User: What surface does this minibinder cover on its target, a PTS EIIA type-1 domain-containing protein from the Terrabacteria group?

Target: MKVSYVAPIKGEHLDISLAPDETFREGLLGPGFVIYPKDHQVYAPIDGKISLLFPTHHAIAITDAHGLNILIHVGFGTVDLKGEGFTVHKKLHDDVKQGDLILSFDYAFLREHAFSLATAVVFLQKKVLTIIDQKEINQYTHMTLNIE

Starting binder: SIKKWYKIAEELYEENPEINERMYVILKVLILQYKEYKKASKNEGLSEDEIQKKFFKEHVKQIIGIDDDDDDEDDDDKKKLKKFWKLFKKIMKN

In silico complex, binder last:
Amino acid sequence: MKVSYVAPIKGEHLDISLAPDETFREGLLGPGFVIYPKDHQVYAPIDGKISLLFPTHHAIAITDAHGLNILIHVGFGTVDLKGEGFTVHKKLHDDVKQGDLILSFDYAFLREHAFSLATAVVFLQKKVLTIIDQKEINQYTHMTLNIE
Amino acid sequence: SIKKWYKIAEELYEENPEINERMYVILKVLILQYKEYKKASKNEGLSEDEIQKKFFKEHVKQIIGIDDDDDDEDDDDKKKLKKFWKLFKKIMKN
């Protein structure tokens, strides 16, 4: 399955195996990336619908028309903040287009209070992710992915 | 361990045709959020069972898509919560 992907946040895409959290690092949720953010705004990486919205506001899932689920998880050690430092710009079940603003966070606040700002992007229940093509457009990484 | 919880969830999904792909995605996300919630709750002096019940009360409606603004939750919403609670408890038994 080929997917047109745009980075949800500015920063270098590292393999998910480099995430600072065991669940993500071990691939228990699926393949993906970890990004150490260079910005405080998070955008939809694909077209779809907001399908999961964590009550602590640090994580959002988008499901596309084919049933592909992308989870975006901002930071680690953030659940006890109970949503402080995050602003959600969408509601559960909202339609989104690639590039729509979905989440923002207070970078300075999270840097002070979170264990890590590392942002995980995982393709839930998938097994293999291959980068077919990659380019930088306006400081954002654009990829064509093959996902199985 | 976290690996064991995910293995049990996979087995439940594979063995139970009533668990569709959407429910399985939700279960995997509940495990993730519970792990983080449990870590954040570590010093509250609560039993494991108390932490699990509090987690369900505070987090699960929103994760499974039940709107808490309705004064009268319909019977389908209550059935969905009970179903996820049952599956969650099976997973948490290790």

Advisor: It covers a hydrophobic patch including target Phe24, Leu28, Leu29, Phe54 and Val79, bordered by acidic residues and histidines. The binder's second helix makes most contacts, flanked by the first and third. All structures and outcomes here are model predictions, so experiments might show different effects on binding.

User: Binder Leu32, in the second helix, rests against target Thr23 and Phe24. What does isoleucine in place of Leu32 do?

Advisor: It scores below the parent sequence, meaning the best design so far. Isoleucine keeps both contacts and adds target Leu29, so the cost may come from its branching near the backbone, which suits helices less well.

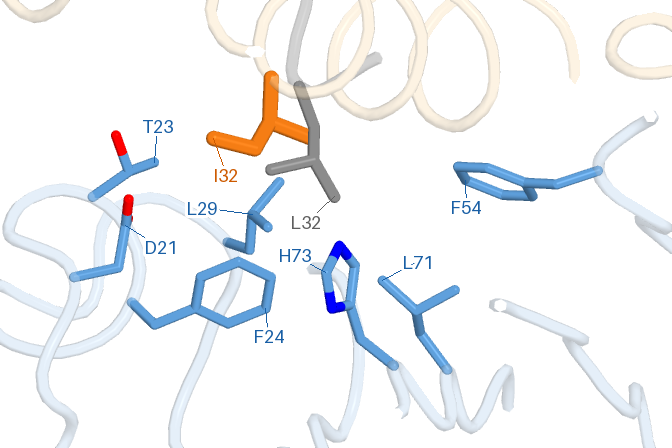
Isoleucine in place of binder Leu32 near target Thr23, Phe24 and Leu29, with the old side chain gray, the new orange and target residues blue. Each close-up shows one of several predicted models, with close polar atoms joined by dashes; the text goes by what most predictions agree on, which may be fewer bonds.

User: Binder Glu36 hydrogen-bonds to target His58 and His73 and touches Val79, while binder Ala40 meets target Asp80. How about threonine in place of Glu36 with histidine in place of Ala40?

Advisor: The pair scores below the parent sequence. His40 hydrogen-bonds to target Asp80, but Thr36 keeps only target Val79. Losing the carboxylate that reaches both histidines may be responsible, though neither change is isolated.

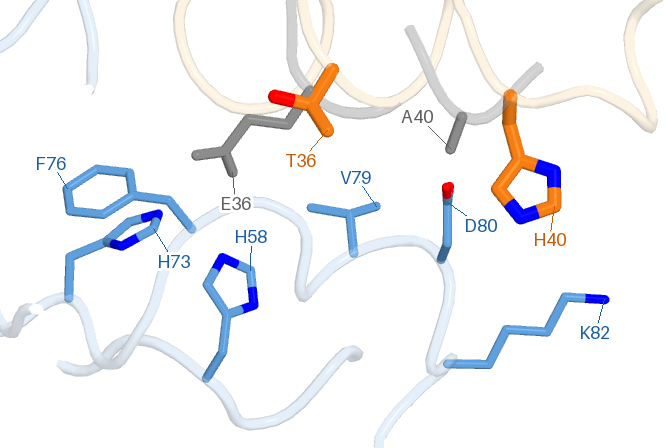
Threonine and histidine in place of binder Glu36 and Ala40, near target His58, His73 and Asp80.

User: And valine in place of Leu32 with arginine in place of Glu36, facing target Phe24 and the histidines respectively?

Advisor: This trial scores far below the parent sequence. Val32 loses target Phe24, and Arg36 bonds to neither histidine. Shorter reach and reversed charge could both contribute.

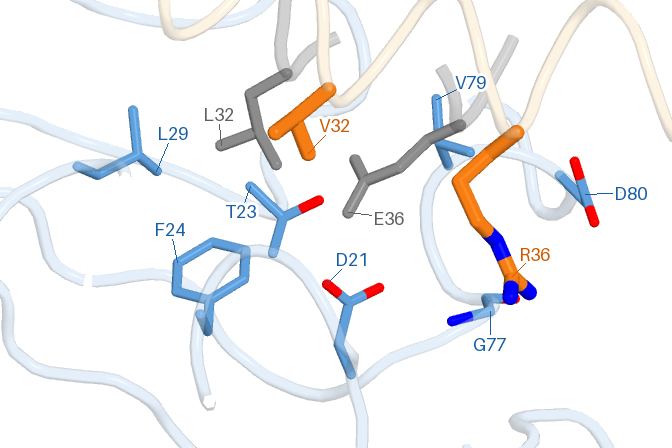
Valine and arginine in place of binder Leu32 and Glu36, near target Thr23, Phe24 and Val79.

User: In the first helix, binder Lys3 touches target Leu28 and forms a salt bridge with target Glu26. What about aspartate in place of Lys3?

Advisor: That scores below the parent sequence. The salt bridge gives way to a negative charge beside target Glu26, and the acids probably repel.

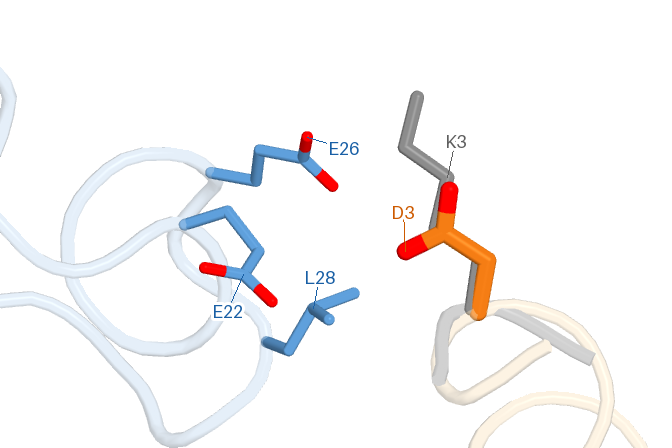
Aspartate in place of binder Lys3, near target Glu22, Glu26 and Leu28.

User: Binder Tyr34, in the second helix, has no lasting target contact. What happens with phenylalanine in place of Tyr34?

Advisor: It scores about level with the parent sequence. Phenylalanine also stays off the target, so the hydroxyl seems unimportant. Level changes like this are not carried forward.

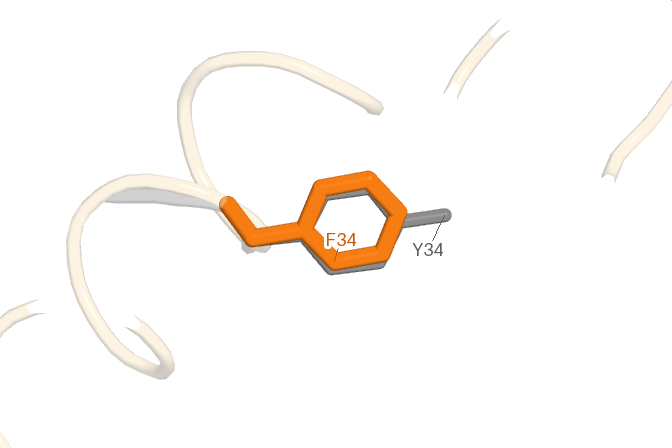
Phenylalanine in place of binder Tyr34, with no target residue close enough to draw.

User: Binder Val25, in that helix, sits against target Asn69 and Gln125. How does lysine in place of Val25 fare?

Advisor: The design scores below the parent sequence. Lysine keeps those neighbors and adds target Leu124, but contacts elsewhere go, including binder Tyr24 against target Gln125. A long, charged chain may fit this partly hydrophobic spot poorly.

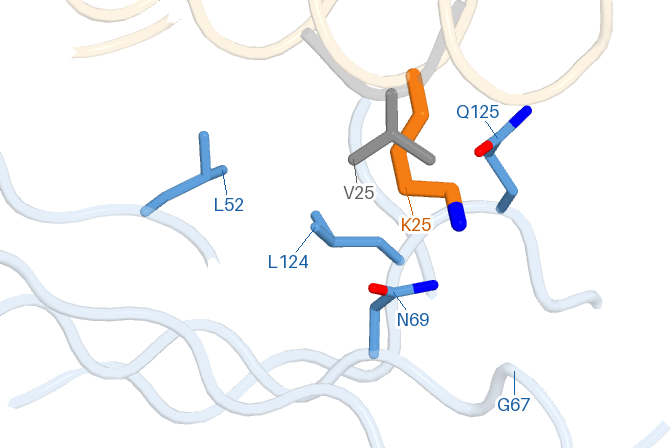
Lysine in place of binder Val25, near target Asn69, Leu124 and Gln125.

User: In the third helix, binder Gln62 leans on target Pro55. What about glycine in place of Gln62?

Advisor: It scores much like the parent sequence. Glycine only grazes target Leu52, Leu53 and Leu92, and binder Ile63 also leaves target Pro55, apparently at little cost.

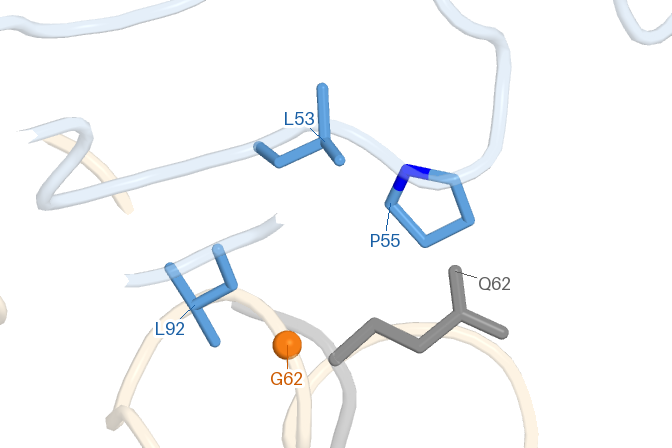
Glycine in place of binder Gln62, near target Leu53, Pro55 and Leu92.

User: Binder Gln33 touches target Phe54 and hydrogen-bonds to Thr56, while binder His59, in the third helix, meets target Pro55. What comes of alanine in place of Gln33 with tyrosine in place of His59?

Advisor: Together they score above the parent sequence, and both are carried forward. Ala33 keeps target Phe54 without the hydrogen bond, and Tyr59 keeps target Pro55. Binder Ile63 shifts from target Pro55 to Phe54, while binder Val29 and Glu36 settle against target Leu124 and His73. Pairing a smaller side chain with a larger ring may seat the helices better, but neither change alone can take the credit.

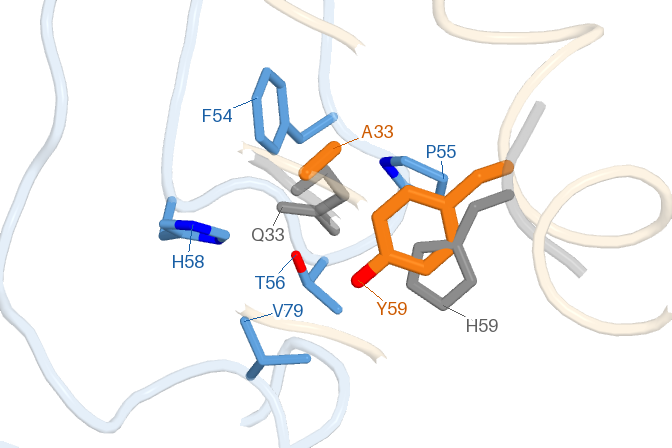
Alanine and tyrosine in place of binder Gln33 and His59, near target Phe54, Pro55 and Thr56.

User: Binder Glu21 brushes target Gln125, and binder Lys28 touches target Leu29 and hydrogen-bonds to the backbone of target Leu28. How about glutamine in place of Glu21 with arginine in place of Lys28?

Advisor: The result is about level with the parent sequence. Gln21 makes no lasting contact. Arg28 keeps the backbone bond and trades target Leu29 for a hydrogen bond to Gln125, which binder Tyr24 stops touching. Gains and losses may cancel.

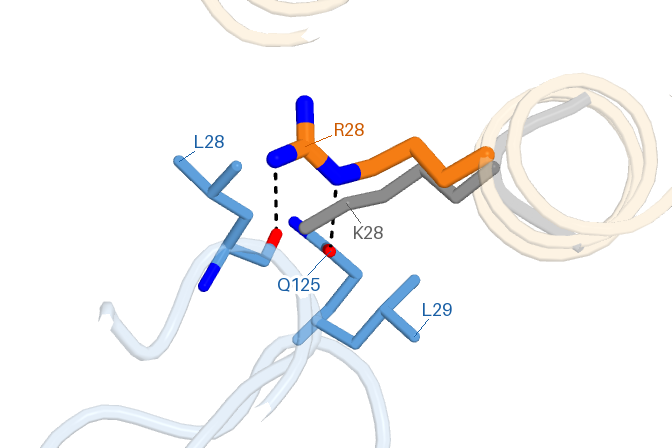
Arginine in place of binder Lys28, near target Leu28, Leu29 and Gln125.

User: Binder Ile2 touches target Leu28, and binder Ala40 now meets target Val79 and Asp80. What about valine in place of Ile2 with leucine in place of Ala40?

Advisor: They score roughly even with the parent sequence. Val2 only skims target Thr23 and Leu28, and Leu40 retains just target Asp80, suggesting tolerant positions at the edges.

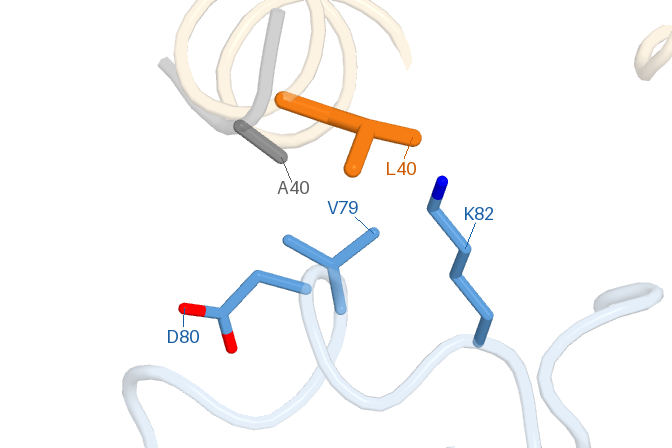
Leucine in place of binder Ala40, near target Val79, Asp80 and Lys82.

User: Binder Tyr6, in the first helix, lies across target Thr23, Leu28 and Leu29. And phenylalanine in place of Tyr6?

Advisor: This scores on a par with the parent sequence. Phenylalanine covers the same residues, so the ring probably matters more than the hydroxyl.

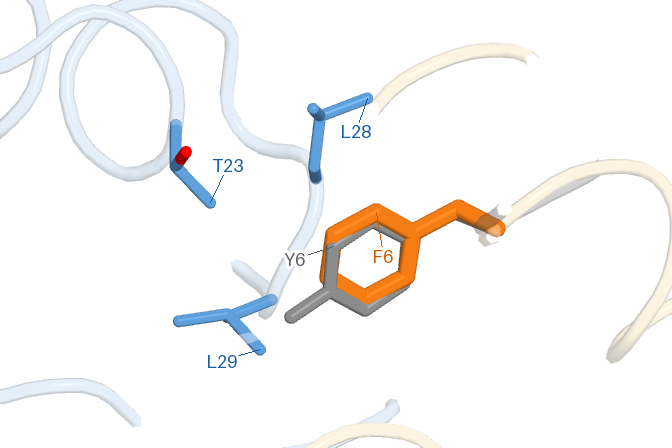
Phenylalanine in place of binder Tyr6, near target Thr23, Leu28 and Leu29.

User: What about tryptophan in place of Lys3, the binder's salt-bridge partner for target Glu26?

Advisor: It scores about the same as the parent sequence. Tryptophan lies against target Glu26 and Leu28 and hydrogen-bonds to target Glu22. The salt bridge thus looks replaceable, which fits repulsion as aspartate's problem.

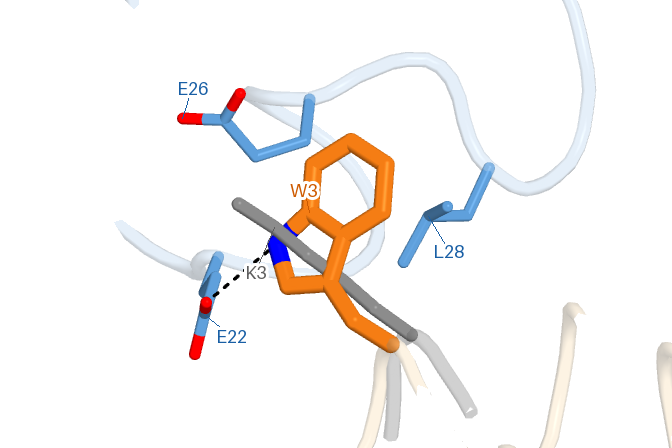
Tryptophan in place of binder Lys3, near target Glu22, Glu26 and Leu28.

User: Binder Arg22, early in the second helix, hydrogen-bonds to the backbone of target Ser51. How does tryptophan in place of Arg22 do?

Advisor: Little separates it from the parent sequence. The ring rests on target Ser51, Leu52 and Asn69, perhaps making up for the lost bond.

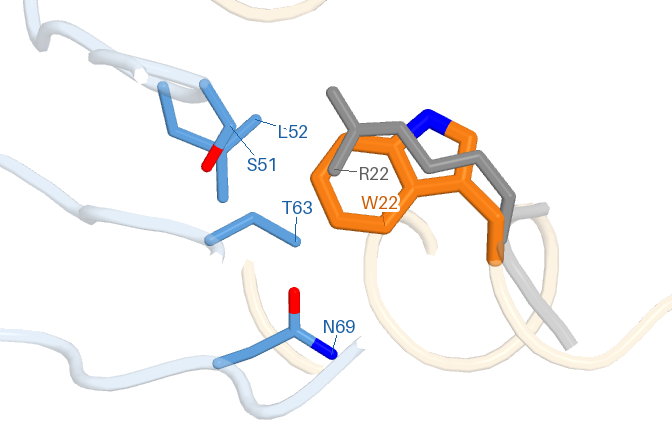
Tryptophan in place of binder Arg22, near target Ser51, Leu52 and Asn69.

User: Binder Tyr6 covers target Thr23, Leu28 and Leu29, and binder Gln62 touches target Pro55. What about arginine in place of Tyr6 with asparagine in place of Gln62?

Advisor: That combination scores far below the parent sequence. Asn62 still touches target Pro55, but Arg6 keeps only target Leu28. Exchanging a ring for a charge over the leucines is the likelier cause, although the trial does not isolate it.

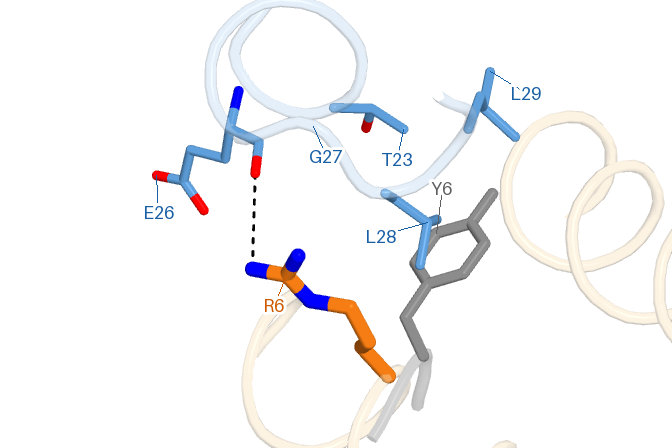
Arginine in place of binder Tyr6, near target Thr23, Leu28 and Leu29.

User: Binder Leu32 now touches target Thr23, Phe24 and Leu29, and binder Glu36 still bonds to both target histidines. How about glutamate in place of Leu32 with arginine in place of Glu36?

Advisor: These score far below the parent sequence. Glu32 keeps its neighbors but brings negative charge near target Asp21. Arg36 forms a salt bridge with that aspartate and touches target Phe76 and Val79, yet loses the histidines. Both trials containing Arg36 fall steeply, which casts suspicion on it, but both also alter position 32.

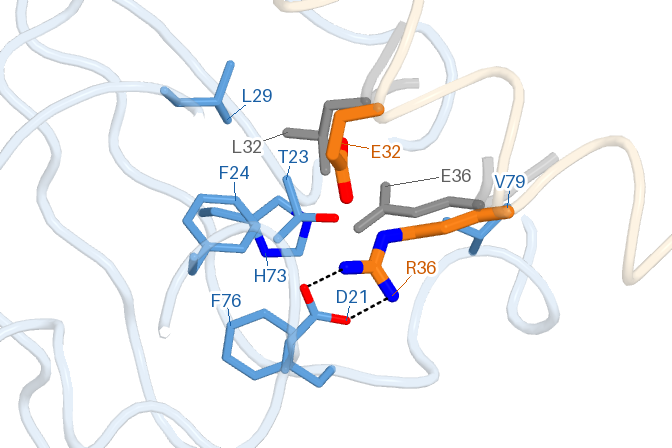
Glutamate and arginine in place of binder Leu32 and Glu36, near target Asp21, Phe24 and His73.

User: And asparagine in place of Leu32 alone, over that same patch around target Phe24?

Advisor: It scores about level with the parent sequence. Asparagine leaves target Phe24 and Leu29 but hydrogen-bonds to Thr23, which may compensate. Binder Glu36 loses its bond to target His58 while keeping His73, so holding both seems unnecessary.

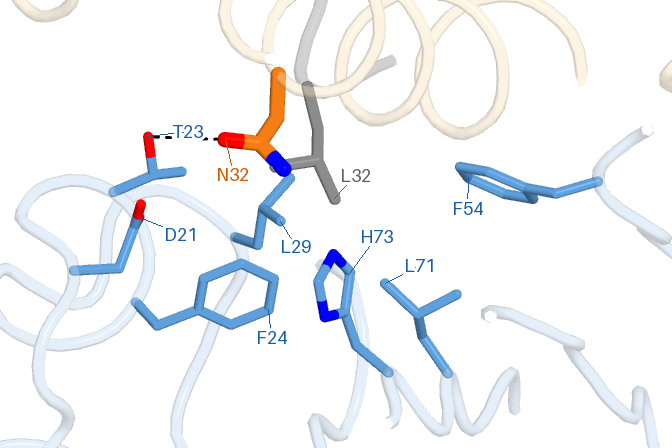
Asparagine in place of binder Leu32, near target Thr23, Phe24 and Leu29.

User: Binder Gln62 still rests on target Pro55. What does glycine in place of Gln62 do alongside Ala33 and Tyr59?

Advisor: Here it scores above the parent sequence and is kept. Gly62 forms a backbone-to-backbone hydrogen bond with target Leu53, while binder Tyr59 gains target Phe54 and a hydrogen bond to target Thr56. Removing the side chain probably lets the third helix draw closer. Since the same change is neutral earlier, the benefit appears to depend on Ala33, Tyr59 or both.

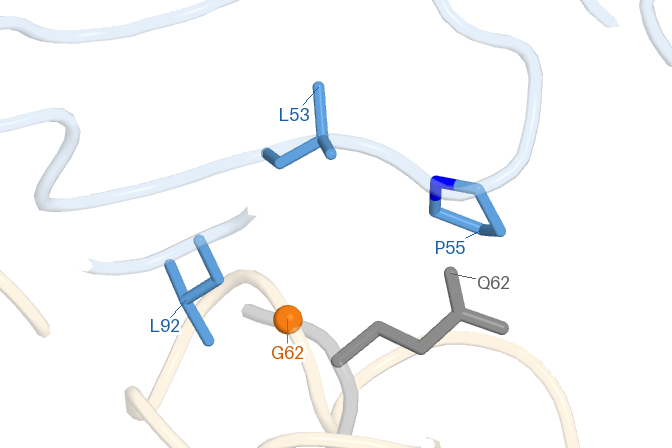
Glycine in place of binder Gln62, beside target Leu53, Pro55 and Leu92.

User: Which design comes out best overall?

Advisor: The one with alanine in place of Gln33, tyrosine in place of His59 and glycine in place of Gln62. It scores far above the start, and its interface is predicted with confidence.

Final binder: SIKKWYKIAEELYEENPEINERMYVILKVLILAYKEYKKASKNEGLSEDEIQKKFFKEYVKGIIGIDDDDDDEDDDDKKKLKKFWKLFKKIMKN

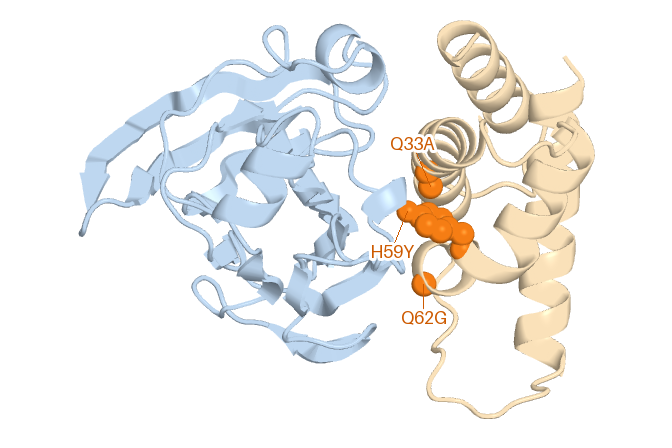
The whole final complex, with the target pale blue, the binder pale orange and side chains that differ from the start as orange spheres.

User: What does this target want from a binder?

Advisor: The predictions favor a close fit along target Leu53 to Thr56, achieved by combining a small side chain at binder position 33, tyrosine at 59 and glycine at 62.

In the binder's second helix, they favor compact, hydrophobic Val25 and a glutamate at 36 facing the target histidines. Position 32 accepts leucine, or asparagine bonding to target Thr23. In the first helix, they favor an aromatic ring at 6 over target Leu28 and Leu29, with lysine or tryptophan at 3.

They argue against aspartate at binder position 3, lysine at 25 and isoleucine at 32. Arginine at 6 or 36 also looks worth avoiding, though that evidence comes only from paired changes.